The target is the MTTase N-terminal domain of tRNA-2-methylthio-N(6)-dimethylallyladenosine synthase from Citrifermentans bemidjiense.

Target sequence: KKLYLETFGCQMNVSDSEKIVTLMKGMGYQQTQDPVDADLVLLNTCSIRATAEQRVYGHLGKFKSIKKTKPGLIIGVGGCVAQQEGEKLLKKAPFVNLVFGTHNLHLLQGMVAAAEE

Starting antibody Fv, with VH and VL each numbered sequentially: VH: EVQLVQSGAEVKKPGASVKVSCKASGYDFDDYAMHWVRQAPGQGLEWIGGISALFDKTFYRRKFQGRVTMTADTSTSTVYMELSSLRSEDTAVYYCARAGDFNLSFDYWGQGTLVTVSS VL: DVQVTQSPSSLSASVGDRVTITCRSSESIEYDDGDDGLSWYLHKPGKAPQLLIYEASNRASGVPDRFSGSGSGTDFTLTISSLQPEDFATYYCQQEGYDELTFGQGTKVEIK

Here is the predicted structure of the unmutated complex.
């Protein structure tokens, strides 16, 4: 299984991204640098700059496009943008499978396992 | 095969509004944000703002906030930019431009629309 | 907000010359993932701008090998290794690192 992880924004998200990689290795995921090759894409966001937020929306648009040809692709959004938007993001972008926060990274494995079903 | 085709040149008086259209083809319209950039005579390029139709989000340069409105019609794959309270310094060629997959670089551009504001 | 300043503002060159244009950002435009939010464009009168380089160093599709981008953080360079007749144009850098997209003032490359 392949994980594509993109980190946006602040330095605290780098530490959280390292934790995410470790958690996903425990589920049999290896990182890839190509989202087209991925079975799971995760955006770890901290969007205090307007251009960073615009890039997040651009990434989600691309993942939507990839999911059209790879319907099993699991798409997750976490970090500051996820905390700000919450459930509204899932309503606007139903192709997004999960939303996670820095406070509940311990729940990420369960969320991914549920999406794999 | 990506094409961005803009509406034709406009001549306006100060205080009026102008609405420029940009019709996209050759790709899934909602997957990419559309931006507007202008160039006044003898000047450089200036970003005005952008719109993500998928998320119904607009981003305006502060200098245009309150005078610019960007909208998208997914059924016609068309983005509109309306600029109100026109001044002579708004005379420029206005371009629509598509943002890239993972960045805010502009990989495809419309042909440009000349808007002339004169008394 | 973040300003980018190009130098020189203009230059004259001959076909075959190596041309170097610099773009300096008032603040670092590197994202936490190491990418630099800087692009280079070519613009000729009466034509739409053309993307040359994105993320400081990546050549856009269809752009000839003679164009290259380098630099990081605050200092960036566009190099044209051997200037061709079609390269006489105005060049712009553009940053996307903060709240607004801003372009440099432009560098006009003229035939000597």
């Amino acid at each position: 299984k392949k994980l594509y992880l993109e980190t946006f924004g602040c330095q605290m998200n780098v530490s959280d991204s390292e934790k995410i990689v470790t958690l996903m290795k425990g589920m049999g995921y290896q990182q890839t640098q190509d989202p087209v090759d991925a079975d799971l894409v995760l955006l770890n966001t901290c969007s205090i700059r307007a251009t960073a937020e615009q890039r997040v929306y651009g990434h989600l648009g691309k993942f939507k496009s990839i999911k059209k040809t790879k319907p099993g692709l699991i798409i997750g959004v976490g970090g500051c943008v996820a905390q700000q938007e919450g459930e509204k993001l899932l309503k606007k972008a139903p192709f997004v499978n999960l939303v996670f926060g820095t406070h509940n990274l311990h729940l990420l494995q369960g969320m991914v396992a549920a999406a794999e079903e | 095969e990506v094409q961005l085709v803009q509406s034709g040149a406009e001549v306006k008086k100060p205080g009026a509004s102008v609405k420029v259209s940009c019709k996209a083809s050759g790709y899934d319209f909602d997957d990419y944000a559309m931006h507007w950039v202008r160039q006044a005579p003898g000047q450089g390029l200036e970003w005005i703002g952008g719109i993500s139709a998928l998320f119904d989000k607009t981003f305006y340069r502060r200098k245009f906030q309150g005078r610019v409105t960007m909208t998208a019609d997914t059924s016609t794959s068309t983005v509109y930019m309306e600029l109100s309270s026109l001044r002579s310094e708004d005379t420029a060629v206005y371009y629509c431009a598509r943002a890239g997959d993972f960045n805010l670089s502009f990989d495809y551009w419309g042909q440009g629309t000349l808007v002339t504001v004169s008394s | 907000d973040v300003q980018v300043t190009q130098s020189p503002s203009s230059l004259s060159a001959s076909v075959g010359d190596r041309v170097t244009i610099t773009c300096r950002s008032s603040e670092s435009i590197e994202y936490d993932d190491g990418d630099d939010g800087l692009s280079w464009y070519l613009h000729k009168p009466g034509k739409a701008p053309q993307l040359l380089i994105y993320e400081a160093s990546n050549r856009a599709s269809g752009v000839p090998d003679r164009f290259s981008g380098s630099g990081s953080g605050t200092d960036f360079t566009l190099t044209i290794s051997s200037l061709q007749p079609e390269d006489f144009a105005t060049y712009y850098c553009q940053q996307e690192g903060y709240d607004e997209l801003t372009f440099g003032q432009g560098t006009k490359v003229e035939i000597k």

All structures are computer models, and the effects on binding are predicted from them rather than measured.

The first variant makes the swap VH Asp31→Leu in CDR-H1, where the aspartate forms a salt bridge with target Lys64. Predicted affinity is about the same, so the starting design remains the template. The leucine rests against target Gly61, Lys64 and Ser65, which may make up for the lost charge pair.

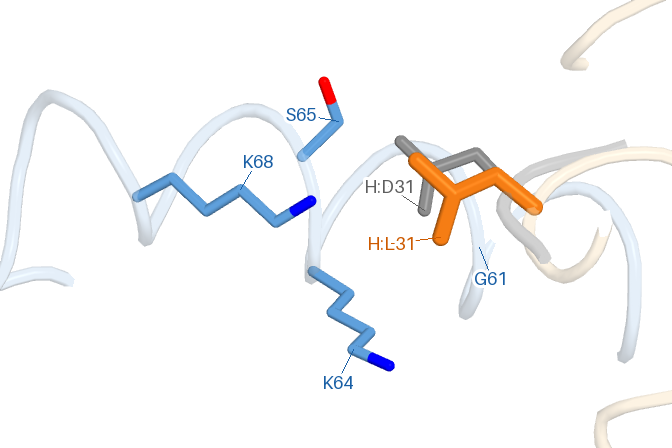
VH Asp31→Leu is shown with the old side chain in gray, the new one in orange and target Gly61, Lys64, Ser65 and Lys68 in blue. Here and below, any dashes link polar atoms that lie close in one sampled model; the text counts only contacts that most of the models share.

VL Tyr31→Asp replaces a CDR-L1 ring that lies against target Arg55. The predicted effect is neutral. The aspartate only grazes Arg55 and forms no salt bridge, and the ring appears to be dispensable.

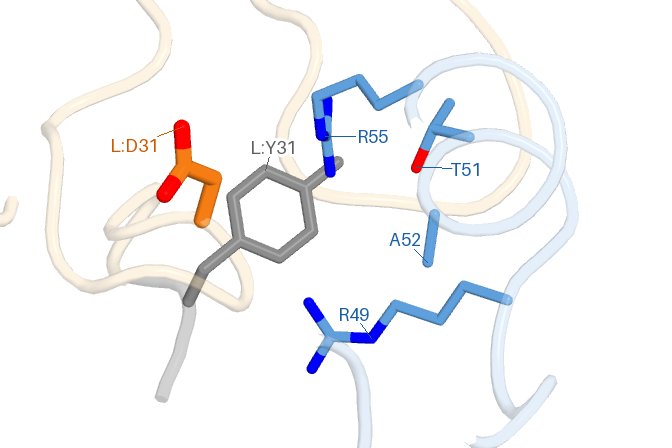
VL Tyr31→Asp is shown with target Arg49, Thr51, Ala52 and Arg55.

In VH Asp101→Ile + VL Glu96→Asp, the original CDR-H3 aspartate pairs with target Lys62, and the backbone of the CDR-L3 glutamate hydrogen-bonds to target Thr51. This variant is predicted to bind far more weakly and is set aside. The isoleucine touches Lys62 without a salt bridge, and VL Asp96 keeps the Thr51 bond, while nearby VL Tyr98 loses its bond to the Thr51 backbone. A branched hydrophobic residue may suit its polar surroundings poorly, or the shorter acid may unsettle CDR-L3, but the two effects cannot be separated.

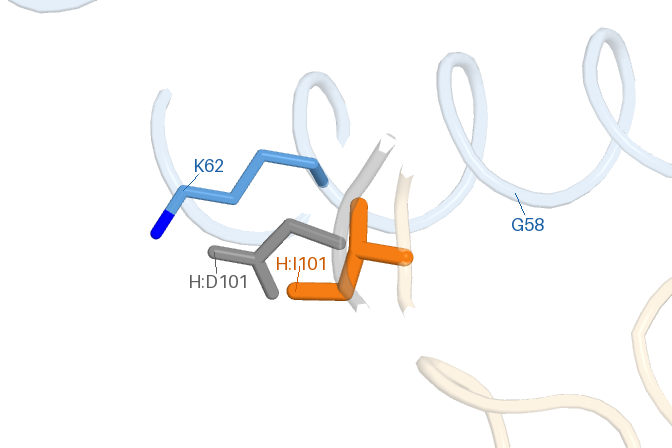
VH Asp101→Ile is shown with target Gly58 and Lys62.

VH Phe55→Met alters a CDR-H2 residue that sits on target Tyr57, Leu60, Leu89 and Ala93. Predicted affinity is higher, and the variant becomes the template. Methionine keeps Tyr57 and Leu89, reaches target Lys92 and hydrogen-bonds to it through the backbone. Alongside it, VH Leu54 takes over the Leu60 contact and VH Ser52 meets Tyr57. A flexible side chain probably lets the loop settle more closely onto this largely hydrophobic patch.

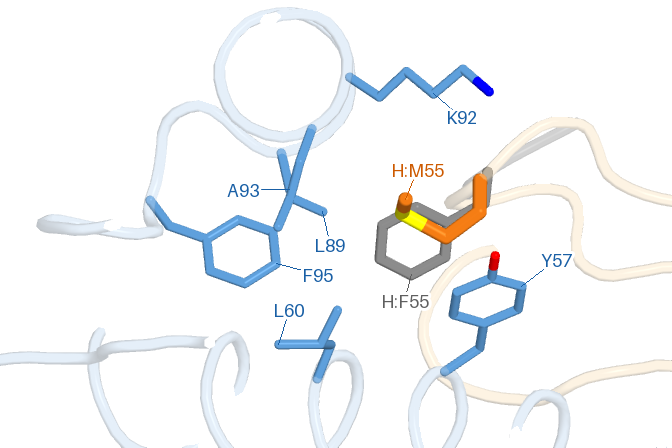
VH Phe55→Met is shown with target Tyr57, Leu60, Leu89, Lys92, Ala93 and Phe95.

VL Gly97→Tyr adds a ring at a CDR-L3 position whose backbone hydrogen-bonds to target Arg49. The swap is computed to be neutral. Tyrosine lies along Arg49, hydrogen-bonds to it and adds a backbone bond to target Thr51. VL Tyr98 loses its bond to the Thr51 backbone, perhaps cancelling these gains.

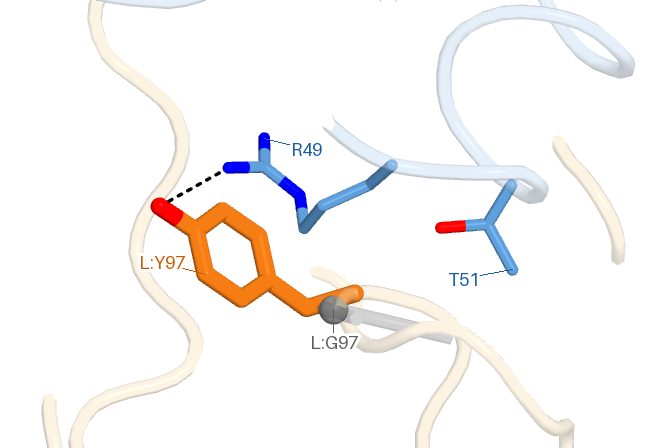
VL Gly97→Tyr is shown with target Arg49 and Thr51.

VL Gly97→Asp puts an acid in place of the same glycine next to target Arg49. Predicted affinity is essentially unchanged, and glycine stays. The aspartate gains a salt bridge to Arg49 and a backbone bond to target Thr51, but some VH packing is lost, including that of VH Met55 on target Leu89. Extra contacts here seem to bring no net benefit.

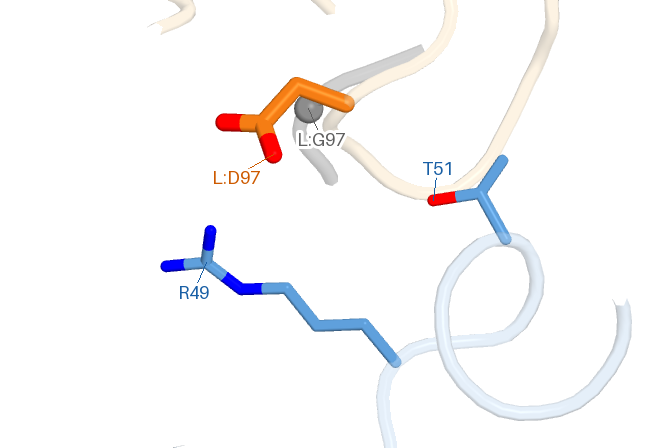
VL Gly97→Asp is shown with target Arg49 and Thr51.

VL Gly37→Tyr + VL Tyr98→Glu changes a CDR-L1 glycine with no consistent target contact and a CDR-L3 tyrosine that touches target Arg49 and bonds to target Thr51 through its backbone. The variant is expected to be a stronger binder, and both swaps enter the template. VL Tyr37 leans on target Arg55, while VL Glu98 keeps the old contacts and adds a main-chain hydrogen bond with target Ala50. Added packing and an acid near an arginine could both help, though neither swap is tested alone.

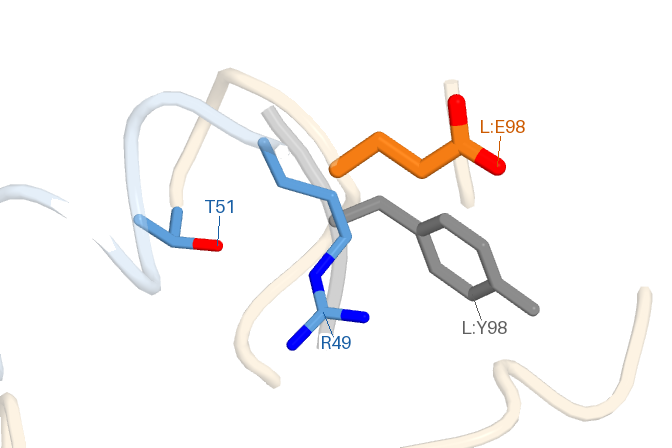
VL Tyr98→Glu is shown with target Arg49 and Thr51.

VH Lys57→His replaces a CDR-H2 lysine that, in this template, pairs with target Glu53 and lies against target Tyr57. The predicted effect is slightly negative, so lysine is retained. Histidine keeps Tyr57 and hydrogen-bonds to target Gln54, but this shorter, mostly uncharged side chain probably cannot fully replace the salt bridge.

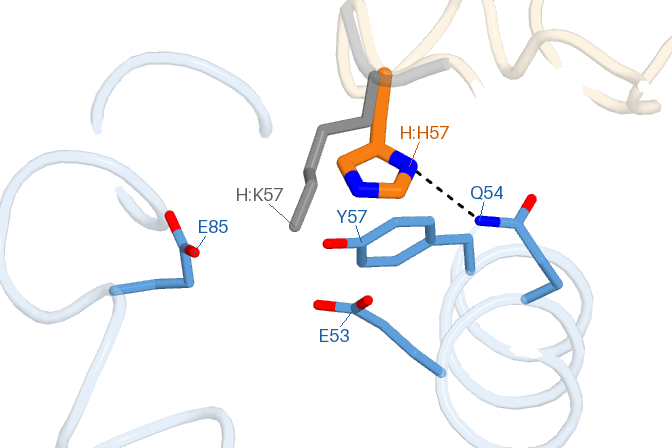
VH Lys57→His is shown with target Glu53, Gln54, Tyr57 and Glu85.

VL Tyr31→Asp is tested on the current template, where the tyrosine now contacts target Arg49. The variant is predicted to bind about as tightly and is not adopted. Aspartate forms a salt bridge with Arg49, apparently an even trade for the ring's packing.

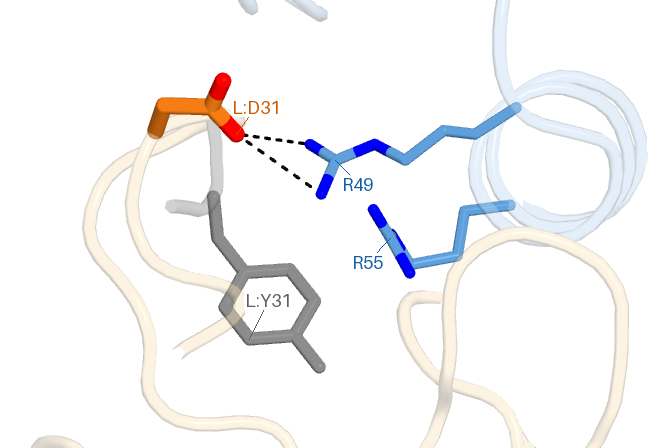
VL Tyr31→Asp is shown with target Arg49 and Arg55.

VL Asp33→Lys reverses a CDR-L1 charge that sits close to another acid, target Glu6. Predicted affinity hardly moves, and the template stands. Lysine touches target Val14, but VL Asp32 and VL Asp35 now approach Glu6, so the repulsion may simply be relocated.

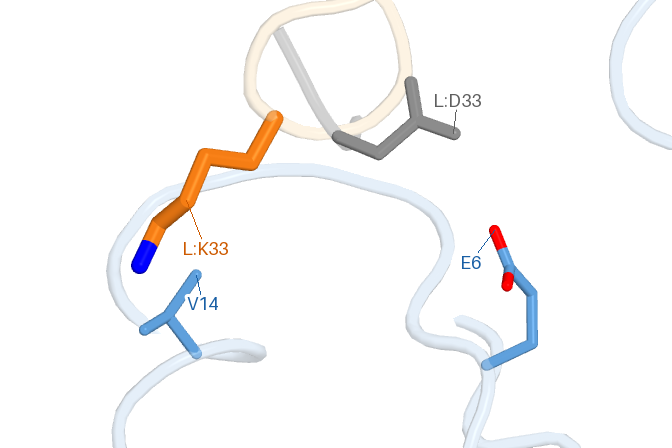
VL Asp33→Lys is shown with target Glu6 and Val14.

VH Asp31→His + VH Met55→Tyr replaces the aspartate that touches target Gly61 and pairs with Lys64, along with the methionine on target Tyr57, Leu89 and Lys92. The combination is computed to be unfavorable and is dropped. Histidine contacts target Gly61 and Lys62, bonding to the latter's backbone. Tyrosine gives up Lys92 and takes the target Leu60 contact from VH Leu54. This resembles the earlier phenylalanine arrangement and suggests that a ring fits less well, although the histidine may also contribute.

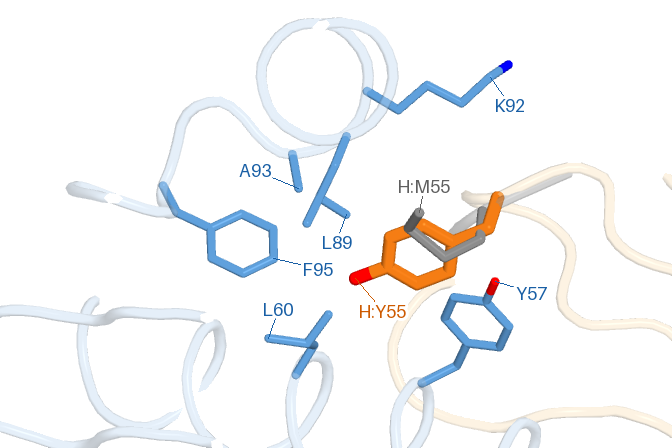
VH Met55→Tyr is shown with target Tyr57, Leu60, Leu89, Lys92, Ala93 and Phe95.

VH Phe102→Asp exchanges a CDR-H3 ring that contacts target Pro35, His59 and Lys62. Predicted affinity is lower, and phenylalanine stays. Aspartate keeps His59 and forms a salt bridge with Lys62 but no longer reaches Pro35, and VH Met55 loses its hold on target Lys92. A charge pair seems a poor substitute for this ring's broad nonpolar surface.

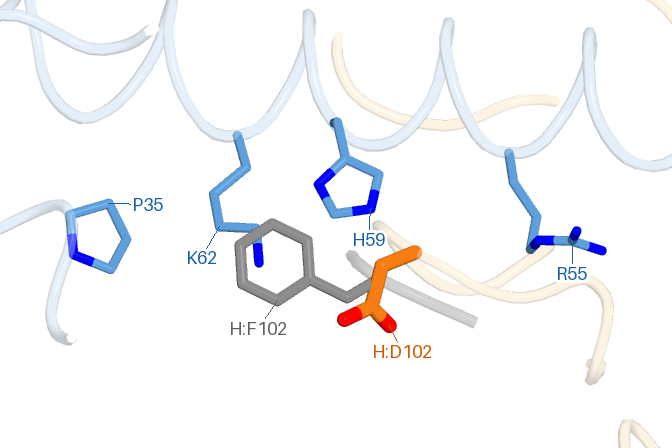
VH Phe102→Asp is shown with target Pro35, Arg55, His59 and Lys62.

VL Ile29→Gln changes a CDR-L1 residue that just brushes target Arg49. The predicted effect is negligible, and the swap is not kept. Glutamine makes no lasting target contact, consistent with a peripheral position.

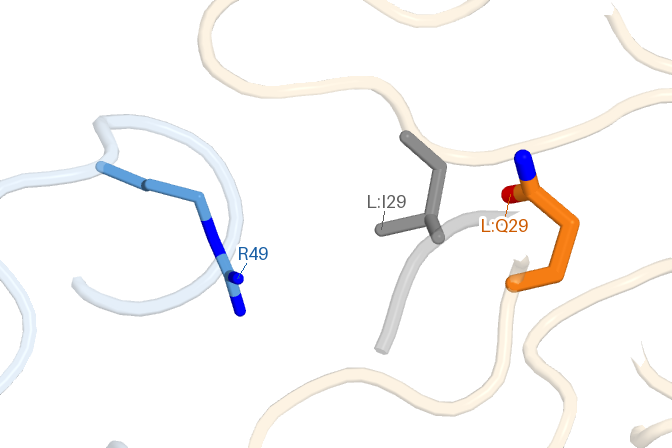
VL Ile29→Gln is shown with target Arg49.

VH Asp101→Gln replaces the CDR-H3 aspartate that lies against target Lys62 and pairs with its charge. The variant is predicted to bind slightly more tightly and becomes the template. Glutamine stays against Lys62, also touches target Gly58 and makes a main-chain hydrogen bond with target His59. The salt bridge thus appears unnecessary, and its loss alone is unlikely to explain the result for the isoleucine-containing variant.

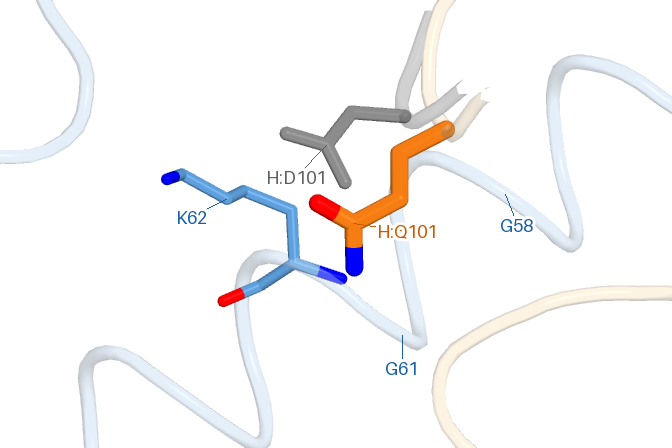
VH Asp101→Gln is shown with target Gly58, Gly61 and Lys62.

This template is the best design of the series. It carries VH Phe55→Met + VH Asp101→Gln + VL Gly37→Tyr + VL Tyr98→Glu, its interface is modelled with confidence, and its predicted affinity is far higher than that of the starting design.

Final sequence: VH: EVQLVQSGAEVKKPGASVKVSCKASGYDFDDYAMHWVRQAPGQGLEWIGGISALMDKTFYRRKFQGRVTMTADTSTSTVYMELSSLRSEDTAVYYCARAGQFNLSFDYWGQGTLVTVSS VL: DVQVTQSPSSLSASVGDRVTITCRSSESIEYDDGDDYLSWYLHKPGKAPQLLIYEASNRASGVPDRFSGSGSGTDFTLTISSLQPEDFATYYCQQEGEDELTFGQGTKVEIK

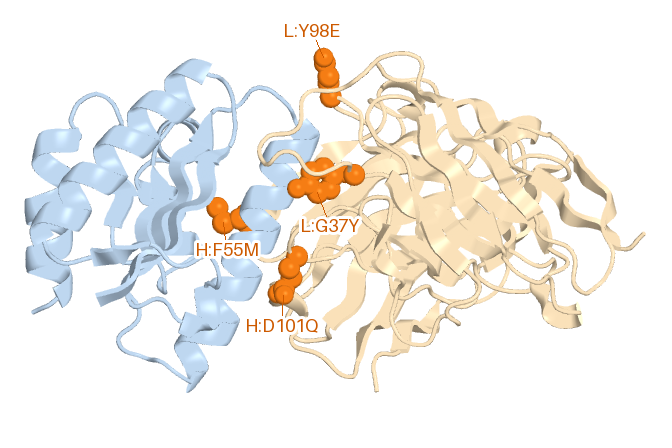
The final complex is shown with the target in pale blue, the binder in pale orange and the side chains that differ from the start as orange spheres.

Against this target, the predictions favor hydrophobic CDR-H2 side chains on the patch around target Tyr57, Leu60 and Leu89, with flexible methionine rather than a ring at VH position 55. They mildly prefer lysine to histidine at VH position 57, near target Glu53 and Glu85. In CDR-H3 they favor phenylalanine over an acid at VH position 102, against target His59 and Lys62, and, by a small margin, neutral, polar glutamine at VH position 101. In VL they favor the pairing of VL Tyr37 on target Arg55 with VL Glu98, whose backbone bonds to target Ala50 and Thr51.

Single swaps at VH position 31 and VL positions 29, 31, 33 and 97 make little predicted difference, even when they add a salt bridge. The changes to avoid are VH Phe102→Asp, the combination VH Asp31→His + VH Met55→Tyr and, most of all, VH Asp101→Ile + VL Glu96→Asp.